Q: The target is a DUF6953 family protein from an unclassified Frigoribacterium.

Target sequence: MTTAQDIAHWLLEQIQDNGQRRTYQERIVRIIRNDFGEAWSYRNQNGNWAIDRTILREFGKLKSDHLIWDRSDQSWRIVTDDQLDLIRQREERSKERRAAIKVAGEARIAALTDTERAALQARKGEAAARRAKYRADRAVE

Starting antibody Fv, numbered sequentially along each chain: VH: EVQLVESGGGLVKPGGSLKLSCAASGFNVNYSSMSWVRQTPEKRLEWVAMIRSIKSDTYYPDSVKGRFTISRDNAKNTLYLQMSSLRSEDTAMYYCARHRILVSRYYWGQGTLVTVSA VL: DIQMTQSPASQSASLGESVTITCLASQTVNNELAWYQQKPGKSPQLLIYAASNLADGVPSRFSGSGSGTKFSFKISSLQAEDFVSYYCQQDYDNVFTFGGGTKLEIK

Predicted starting complex, target first:
């Protein structure tokens, strides 16, 4: 009897065999349906076939740091130590950039004068005069 | 890194039997579909047996059905071909091959020679 | 079983020429067709998979095309090492069948 563990090990071997070449999840799910049965798949919210969650749960137990999922094209690949270091460096720079954007945004808000806040609220008050009586805080983005 | 090494070939008389082995390394034979392919003296390539990954369903062409049996031993990571009722037309180089569904490479062994002669 | 009819069985050509080898399948194999090269005394080596994709390390002078039942394999600008044997093979189902082979000979 075929188990989710069996198919998870099978999946790992397919990805390892492709090495640095991409293994597309869409191709894998078609093979799973054909070779192991349609019950090992489901339609996701986008109408695409997806791999049964029990397989992916078992597969998650087998993965190493060198097995990379690429969300943009829904593929797996194996990376070298050097490539993994580059991926981690890119993630750290992206994290730093998002943090800097957040700090700059907070500083910009903190630098608003009372007059600038009042002018913004007055303009909103004129536009929504009939409803403003019932609303104390309307944020405008 | 992936290696397939066939053994067990030799000279056998018609009606005889022979068991070929294929020792695999670099992958797990249970999680790959595996085949035996032979090349005749006329240089024709003929698939003669296949065993599916995990489910272990077996498939044979009519020319060998009932005479050849493919099997594997997962503990030894080894594929087998049991041949019986051998005929002169079974004379060939026998290759072990790893199937690839997602392929940029197929893996073939170097072969083992089987000669069926009186 | 799906039968593969490969032609020609042999072909003569000169260095620098181009040759085309064809395979016909008895029923559709979609794009699940491979091309192999075999040098004397060696096991077959994959050149083309999924009808048109070059395997790793294969020179660009090799190409494949086709789908369904008709497939072509072309060698452009023939080199001395190309005068060996070539086979097509379908892998559409769990039963693999090979073409009869083409021996390429130098004039």
């Amino acid at each position: 009897m075929t188990t989710a563990q069996d198919i998870a090990h099978w999946l790992l071997e397919q990805i390892q065999d492709n090495g640095q070449r991409r293994t597309y999840q869409e191709r894998i799910v078609r093979i799973i349906r054909n070779d192991f049965g349609e019950a090992w798949s489901y339609r996701n919210q986008n109408g695409n076939w997806a791999i049964d969650r029990t397989i992916l749960r078992e597969f998650g137990k087998l993965k190493s740091d060198h097995l990379i999922w690429d969300r943009s094209d829904q593929s797996w690949r194996i990376v070298t130590d050097d490539q993994l270091d580059l991926i981690r460096q890119r993630e750290e720079r992206s994290k730093e950039r998002r943090a800097a954007i957040k700090v700059a945004g907070e500083a910009r808000i903190a630098a608003l004068t009372d007059t600038e806040r009042a002018a913004l609220q007055a303009r909103k008050g004129e536009a929504a005069a009939r409803r403003a009586k019932y609303r104390a805080d309307r944020a405008v983005e | 890194e992936v290696q397939l090494v066939e053994s067990g070939g030799g000279l056998v008389k018609p009606g005889g039997s022979l068991k070929l082995s294929c020792a695999a390394s670099g992958f797990n034979v249970n999680y790959s579909s595996m085949s035996w392919v032979r090349q005749t003296p006329e240089k024709r390539l003929e698939w003669v047996a296949m065993i599916r990954s995990i489910k272990s369903d077996t498939y044979y062409p009519d020319s060998v059905k009932g005479r050849f049996t493919i099997s594997r031993d997962n503990a030894k990571n080894t594929l087998y071909l049991q041949m019986s009722s051998l005929r002169s037309e079974d004379t060939a180089m026998y290759y072990c091959a790893r199937h690839r569904i997602l392929v940029s490479r197929y893996y073939w062994g170097q072969g083992t020679l089987v000669t069926v002669s009186a | 079983d799906i039968q593969m009819t490969q032609s020609p069985a042999s072909q003569s050509a000169s260095l620098g020429e181009s040759v085309t080898i064809t395979c016909l399948a008895s029923q559709t194999v979609n794009n699940e067709l491979a091309w192999y090269q075999q040098k004397p005394g060696k096991s077959p080596q994959l050149l083309i998979y999924a009808a048109s994709n070059l395997a790793d390390g294969v020179p660009s002078r090799f190409s494949g095309s086709g789908s369904g039942t008709k497939f072509s394999f072309k060698i452009s600008s023939l080199q001395a090492e190309d005068f060996v044997s070539y086979y097509c093979q379908q892998d559409y189902d769990n039963v693999f069948t090979f073409g009869g082979g083409t021996k390429l000979e130098i004039k």

All structures and binding outcomes here are computed predictions, untested by experiment.

What happens when light-chain Glu32, in CDR-L1, is mutated to Asp?

A: Predicted binding is essentially unchanged, so the starting design remains the parent. The mutation keeps the negative charge on a shorter side chain, and neither residue makes a lasting contact with the target.

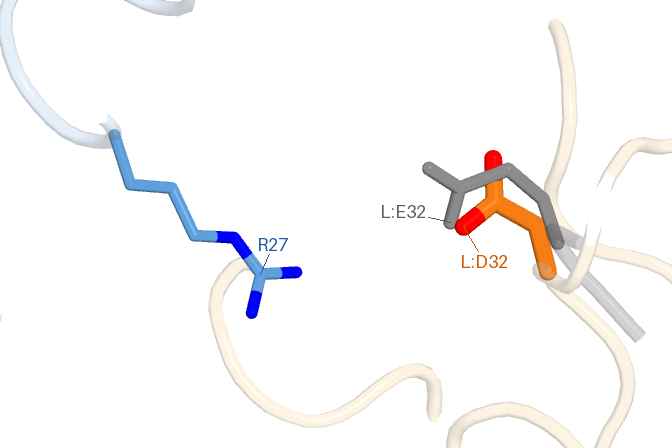
Light-chain Glu32 to Asp near target Arg27, with the old side chain in gray, the new one in orange and target residues in blue. In every panel, a dashed line is a polar contact in that particular model; the text counts only contacts that most of the models share.

Q: What about heavy-chain Ser104 to Asn, in CDR-H3?

A: The mutant is about as likely to bind as the parent, by the model, and is not kept. Serine donates or accepts hydrogen bonds and here forms one with target Arg21, while asparagine finds no regular partner. That bond appears dispensable.

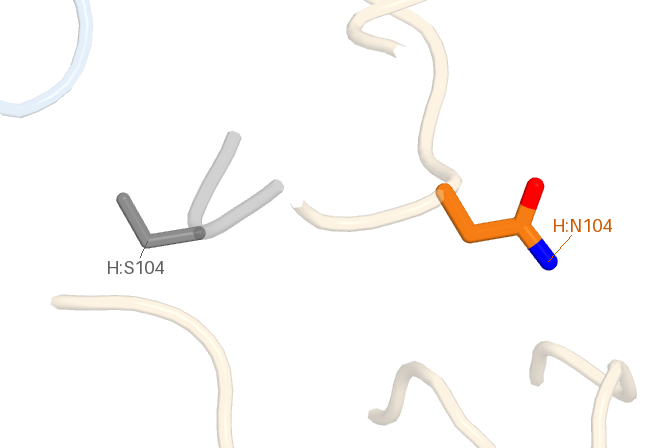
Heavy-chain Ser104 to Asn, with the old binder overlaid on the new pose and no target residue near enough to draw.

Q: And heavy-chain Asn28 to Ser, in CDR-H1?

A: This makes no real difference to predicted binding, and Asn28 stays. Both residues hydrogen-bond to target Glu13 through their backbone, which probably explains why the side chain can be swapped.

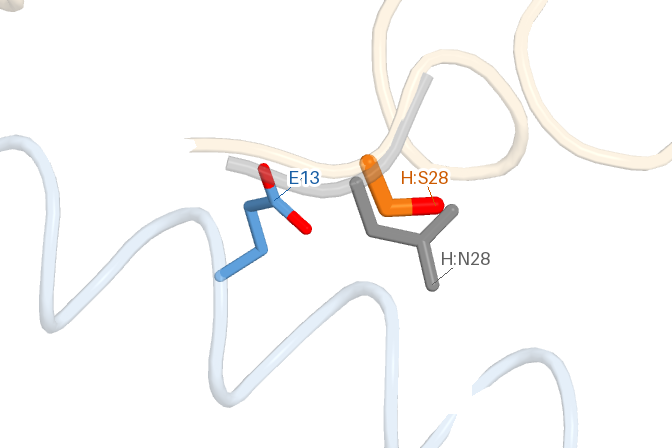
Heavy-chain Asn28 to Ser beside target Glu13.

Q: How does heavy-chain Leu102 to Tyr, in CDR-H3, fare?

A: It is predicted to boost binding and becomes the parent. Leucine rests against target Gln14, Arg27 and Ile31. Tyrosine gives up Gln14 but spreads across Asn18, Thr23, Arg27, Ile28 and Ile31, hydrogen-bonds to the backbone of target Tyr24, and bonds to Arg27 through its own backbone. A broad ring tipped with a hydroxyl seems to suit this partly greasy, partly polar site. Elsewhere, heavy-chain Arg100 gains a hydrogen bond to target Asn18, while heavy-chain Arg52 loses its salt bridge to target Asp35.

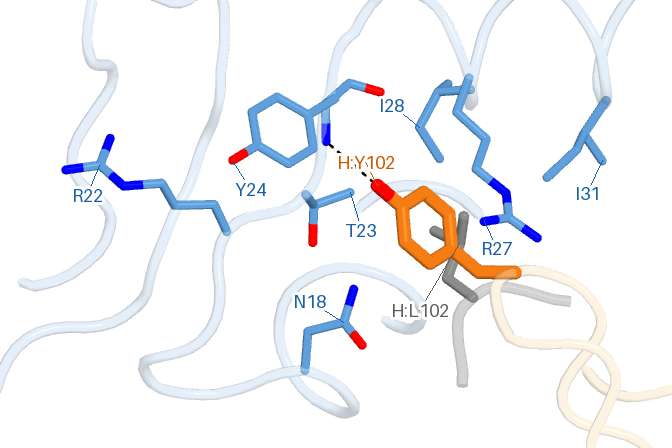
Heavy-chain Leu102 to Tyr among target Asn18, Arg22, Thr23, Tyr24, Arg27, Ile28 and Ile31.

Q: What does heavy-chain Arg100 to Lys do in the same loop?

A: By the model, this mutant is less likely to bind, so Arg100 is retained. Arginine lies against target Asp17, forms a salt bridge with it and hydrogen-bonds to Asn18. Lysine holds none of these contacts. Positive charge alone is evidently insufficient, perhaps because engaging both residues takes arginine's longer reach and flat, branched tip.

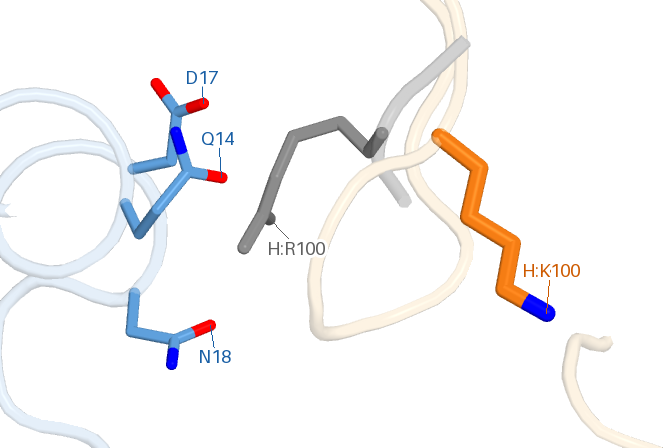
Heavy-chain Arg100 to Lys near target Gln14, Asp17 and Asn18.

Q: Suppose heavy-chain Tyr31, in CDR-H1, becomes Arg?

A: The mutation is predicted to diminish binding sharply and is dropped. Tyrosine nestles against target His9, Trp10 and Glu13 along a helix. With arginine, the model cannot place the antibody reliably, so no new contacts can be described. A flexible, charged chain is plausibly a poor substitute for a ring against histidine and tryptophan.

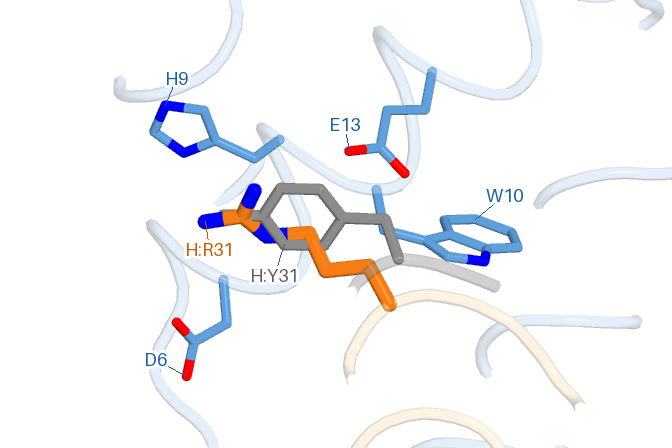
Heavy-chain Tyr31 to Arg with target Asp6, His9, Trp10 and Glu13.

Q: What comes of light-chain Asp56 to Trp, in CDR-L2?

A: Binding is predicted to diminish, and the parent stands. Aspartate forms a salt bridge with target Arg21, whereas tryptophan only leans on that residue. Heavy-chain Arg100 also loses its hydrogen bond to target Asn18. The ring apparently fails to make up for these polar interactions.

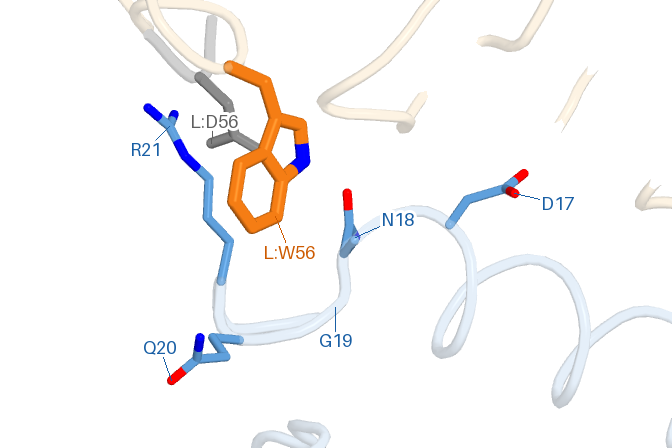
Light-chain Asp56 to Trp, with the old binder overlaid on the new pose, near target Asp17, Asn18, Gly19, Gln20 and Arg21.

Q: How about heavy-chain Asn30 to Tyr, in CDR-H1?

A: The model makes this mutant more likely to bind, and it takes over as the parent. Asparagine has no consistent contact, but tyrosine both touches target Asp6 and hydrogen-bonds to it. The longer side chain probably spans a gap, bringing a hydroxyl within reach of the carboxylate.

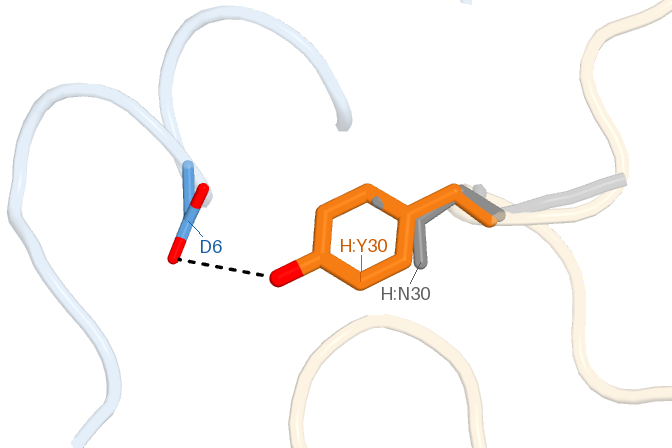
Heavy-chain Asn30 to Tyr beside target Asp6.

Q: What is the effect of heavy-chain Ile101 to Val, in CDR-H3?

A: A boost in binding is predicted, so Val101 is carried forward. Both side chains are branched and hydrophobic, and both sit against target Ile31. Meanwhile, heavy-chain Tyr31 loses its contact with target Glu13. The smaller valine may fit more comfortably, but the contacts do not explain the gain.

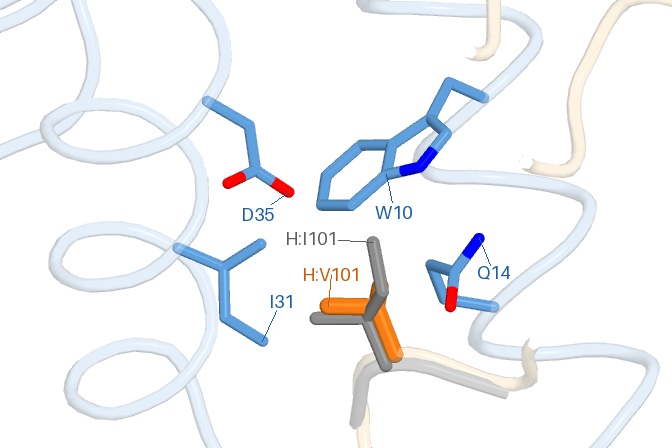
Heavy-chain Ile101 to Val among target Trp10, Gln14, Ile31 and Asp35.

Q: And heavy-chain Val103 to Ala, further along that loop?

A: This mutant is less likely to bind, by the model, and Val103 stays. Valine only grazes target Asn18 and Arg27, and alanine loses even that, although heavy-chain Ser104 picks up a hydrogen bond to Arg27. Such faint contacts hardly account for the result; valine may help hold the loop's shape.

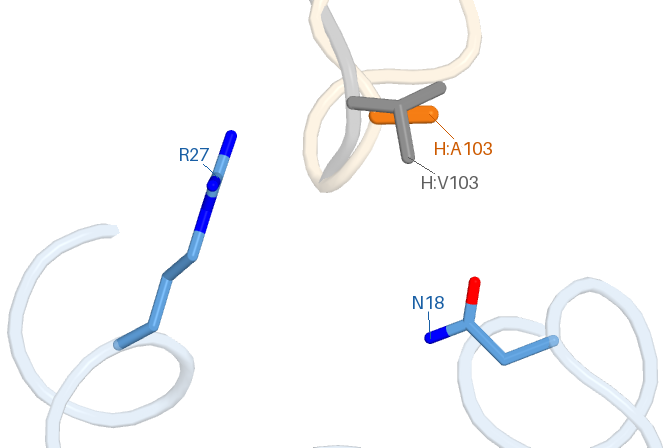
Heavy-chain Val103 to Ala near target Asn18 and Arg27.

Q: What happens with heavy-chain Ser32 to Glu, in CDR-H1?

A: Predicted binding is greatly diminished, and the mutant is discarded. Serine just brushes target Glu13, while glutamate puts a larger, negatively charged group beside it. Glu13 loses its salt bridge with heavy-chain Arg98 and its hydrogen bond to the backbone of heavy-chain Asn28. Heavy-chain Tyr31 regains contact with Glu13, and heavy-chain Arg52 with target Asp35, without rescuing the outcome. Crowding, compounded by repulsion, is a likely cause.

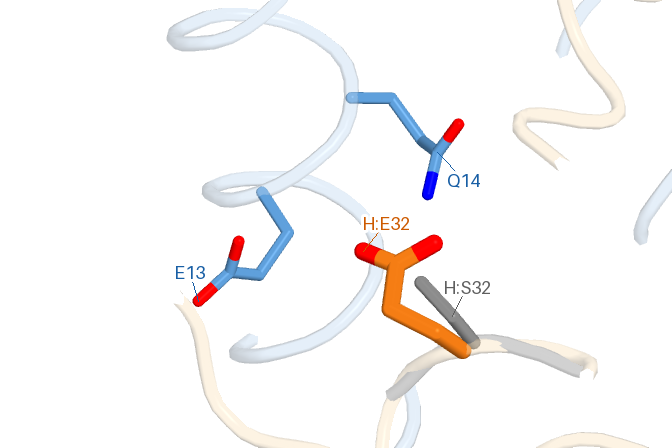
Heavy-chain Ser32 to Glu beside target Glu13 and Gln14.

Q: How does heavy-chain Lys55 to Arg, in CDR-H2, compare?

A: It is about as likely to bind as the parent, by the model, so Lys55 remains. Lysine skims target Thr2 and Asp35, and arginine hydrogen-bonds to the Asp35 backbone. Either long, basic side chain seems acceptable, and the added bond brings no clear benefit.

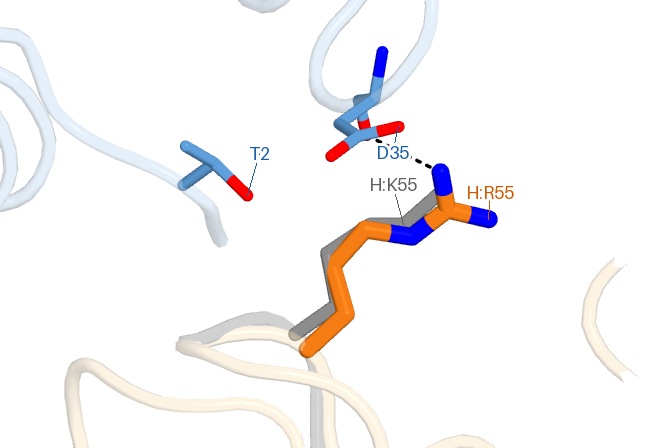
Heavy-chain Lys55 to Arg near target Thr2 and Asp35.

Q: What about heavy-chain Ser104 to Arg?

A: This is predicted to boost binding, giving a new parent. Serine makes only glancing contact with target Arg27, and arginine brings its positive charge close to that residue, which would normally be unfavorable. The local contact therefore does not explain the result. Heavy-chain Ser32 does gain a hydrogen bond to target Glu13, so the benefit may be indirect.

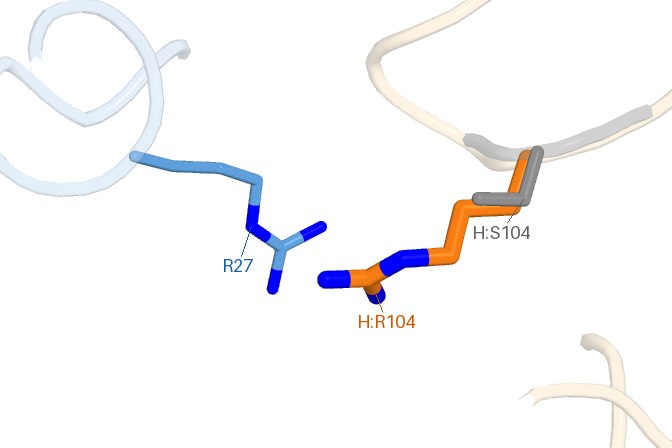
Heavy-chain Ser104 to Arg beside target Arg27.

Q: What if heavy-chain Tyr102 goes back to Leu?

A: The mutant is far less likely to bind, by the model, and tyrosine is kept. Leucine still touches target Arg27 and bonds to it through the backbone, but the contacts with Asn18, Thr23, Tyr24, Ile28 and Ile31 vanish. Heavy-chain Tyr31 again touches target Glu13, to little avail. This supports the idea that the site needs tyrosine's breadth and hydrogen bonding.

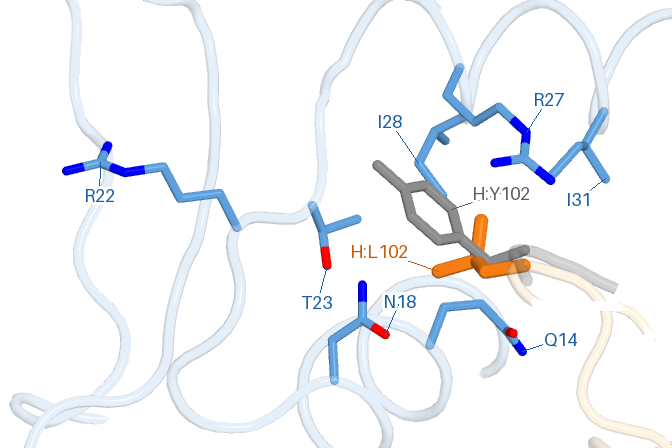
Heavy-chain Tyr102 to Leu among target Gln14, Asn18, Arg22, Thr23, Arg27, Ile28 and Ile31.

Q: And heavy-chain Ser32 to Thr?

A: The mutation is predicted to diminish binding severely, so the parent is unchanged. Serine hydrogen-bonds to target Glu13, but threonine does not, despite having a hydroxyl too. Heavy-chain Tyr31 returns to Glu13, while heavy-chain Arg98 loses its salt bridge there. Since both neutral threonine and acidic glutamate break that bridge, the position probably has little room for anything larger than serine.

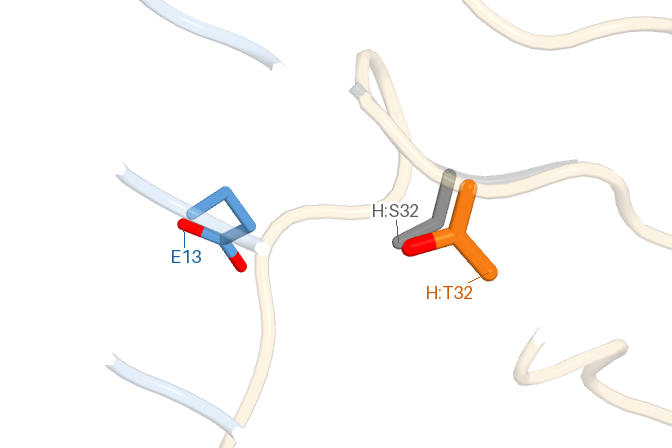
Heavy-chain Ser32 to Thr beside target Glu13.

Q: Which design is best overall?

A: It is the one with four heavy-chain mutations: Asn30 to Tyr, Ile101 to Val, Leu102 to Tyr and Ser104 to Arg. By the model, it is far more likely to bind than the starting design, and its interface is predicted with confidence.

Its sequence is: VH: EVQLVESGGGLVKPGGSLKLSCAASGFNVYYSSMSWVRQTPEKRLEWVAMIRSIKSDTYYPDSVKGRFTISRDNAKNTLYLQMSSLRSEDTAMYYCARHRVYVRRYYWGQGTLVTVSA VL: DIQMTQSPASQSASLGESVTITCLASQTVNNELAWYQQKPGKSPQLLIYAASNLADGVPSRFSGSGSGTKFSFKISSLQAEDFVSYYCQQDYDNVFTFGGGTKLEIK

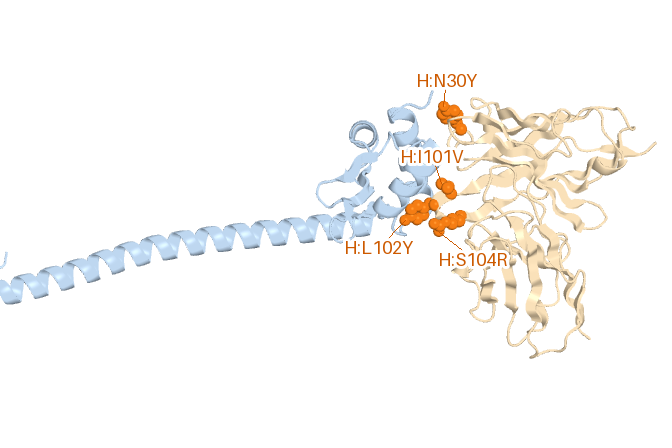
The final complex, with the target in pale blue, the binder in pale orange and side chains that differ from the start as orange spheres.

Q: What does this target want from a binder?

A: The predictions favor an interface carried by the heavy chain. Aromatic rings suit two sites: Tyr31 against target Asp6, His9 and Trp10, and Tyr102 between the target's Thr23–Tyr24 loop and the helix bearing Arg27, Ile28 and Ile31. Hydrophobic heavy-chain Ile54 and Val101 flank target Trp10, also reaching Phe36 and Ile31, respectively. The target's acidic Glu13 and Asp17 pair with heavy-chain Arg98 and Arg100, with the small Ser32 bonding to Glu13.

Heavy-chain Tyr30, Val103 and Arg104 are also favored, though less clearly explained; Tyr30's contact with target Asp6 is not among the final design's steady ones. Conservative swaps are tolerated at heavy-chain 28 and 55 and light-chain 32. The predictions argue against enlarging heavy-chain Ser32, giving up the rings of Tyr31 or Tyr102, substituting lysine for Arg100, or trading the charge of light-chain Asp56 for bulk.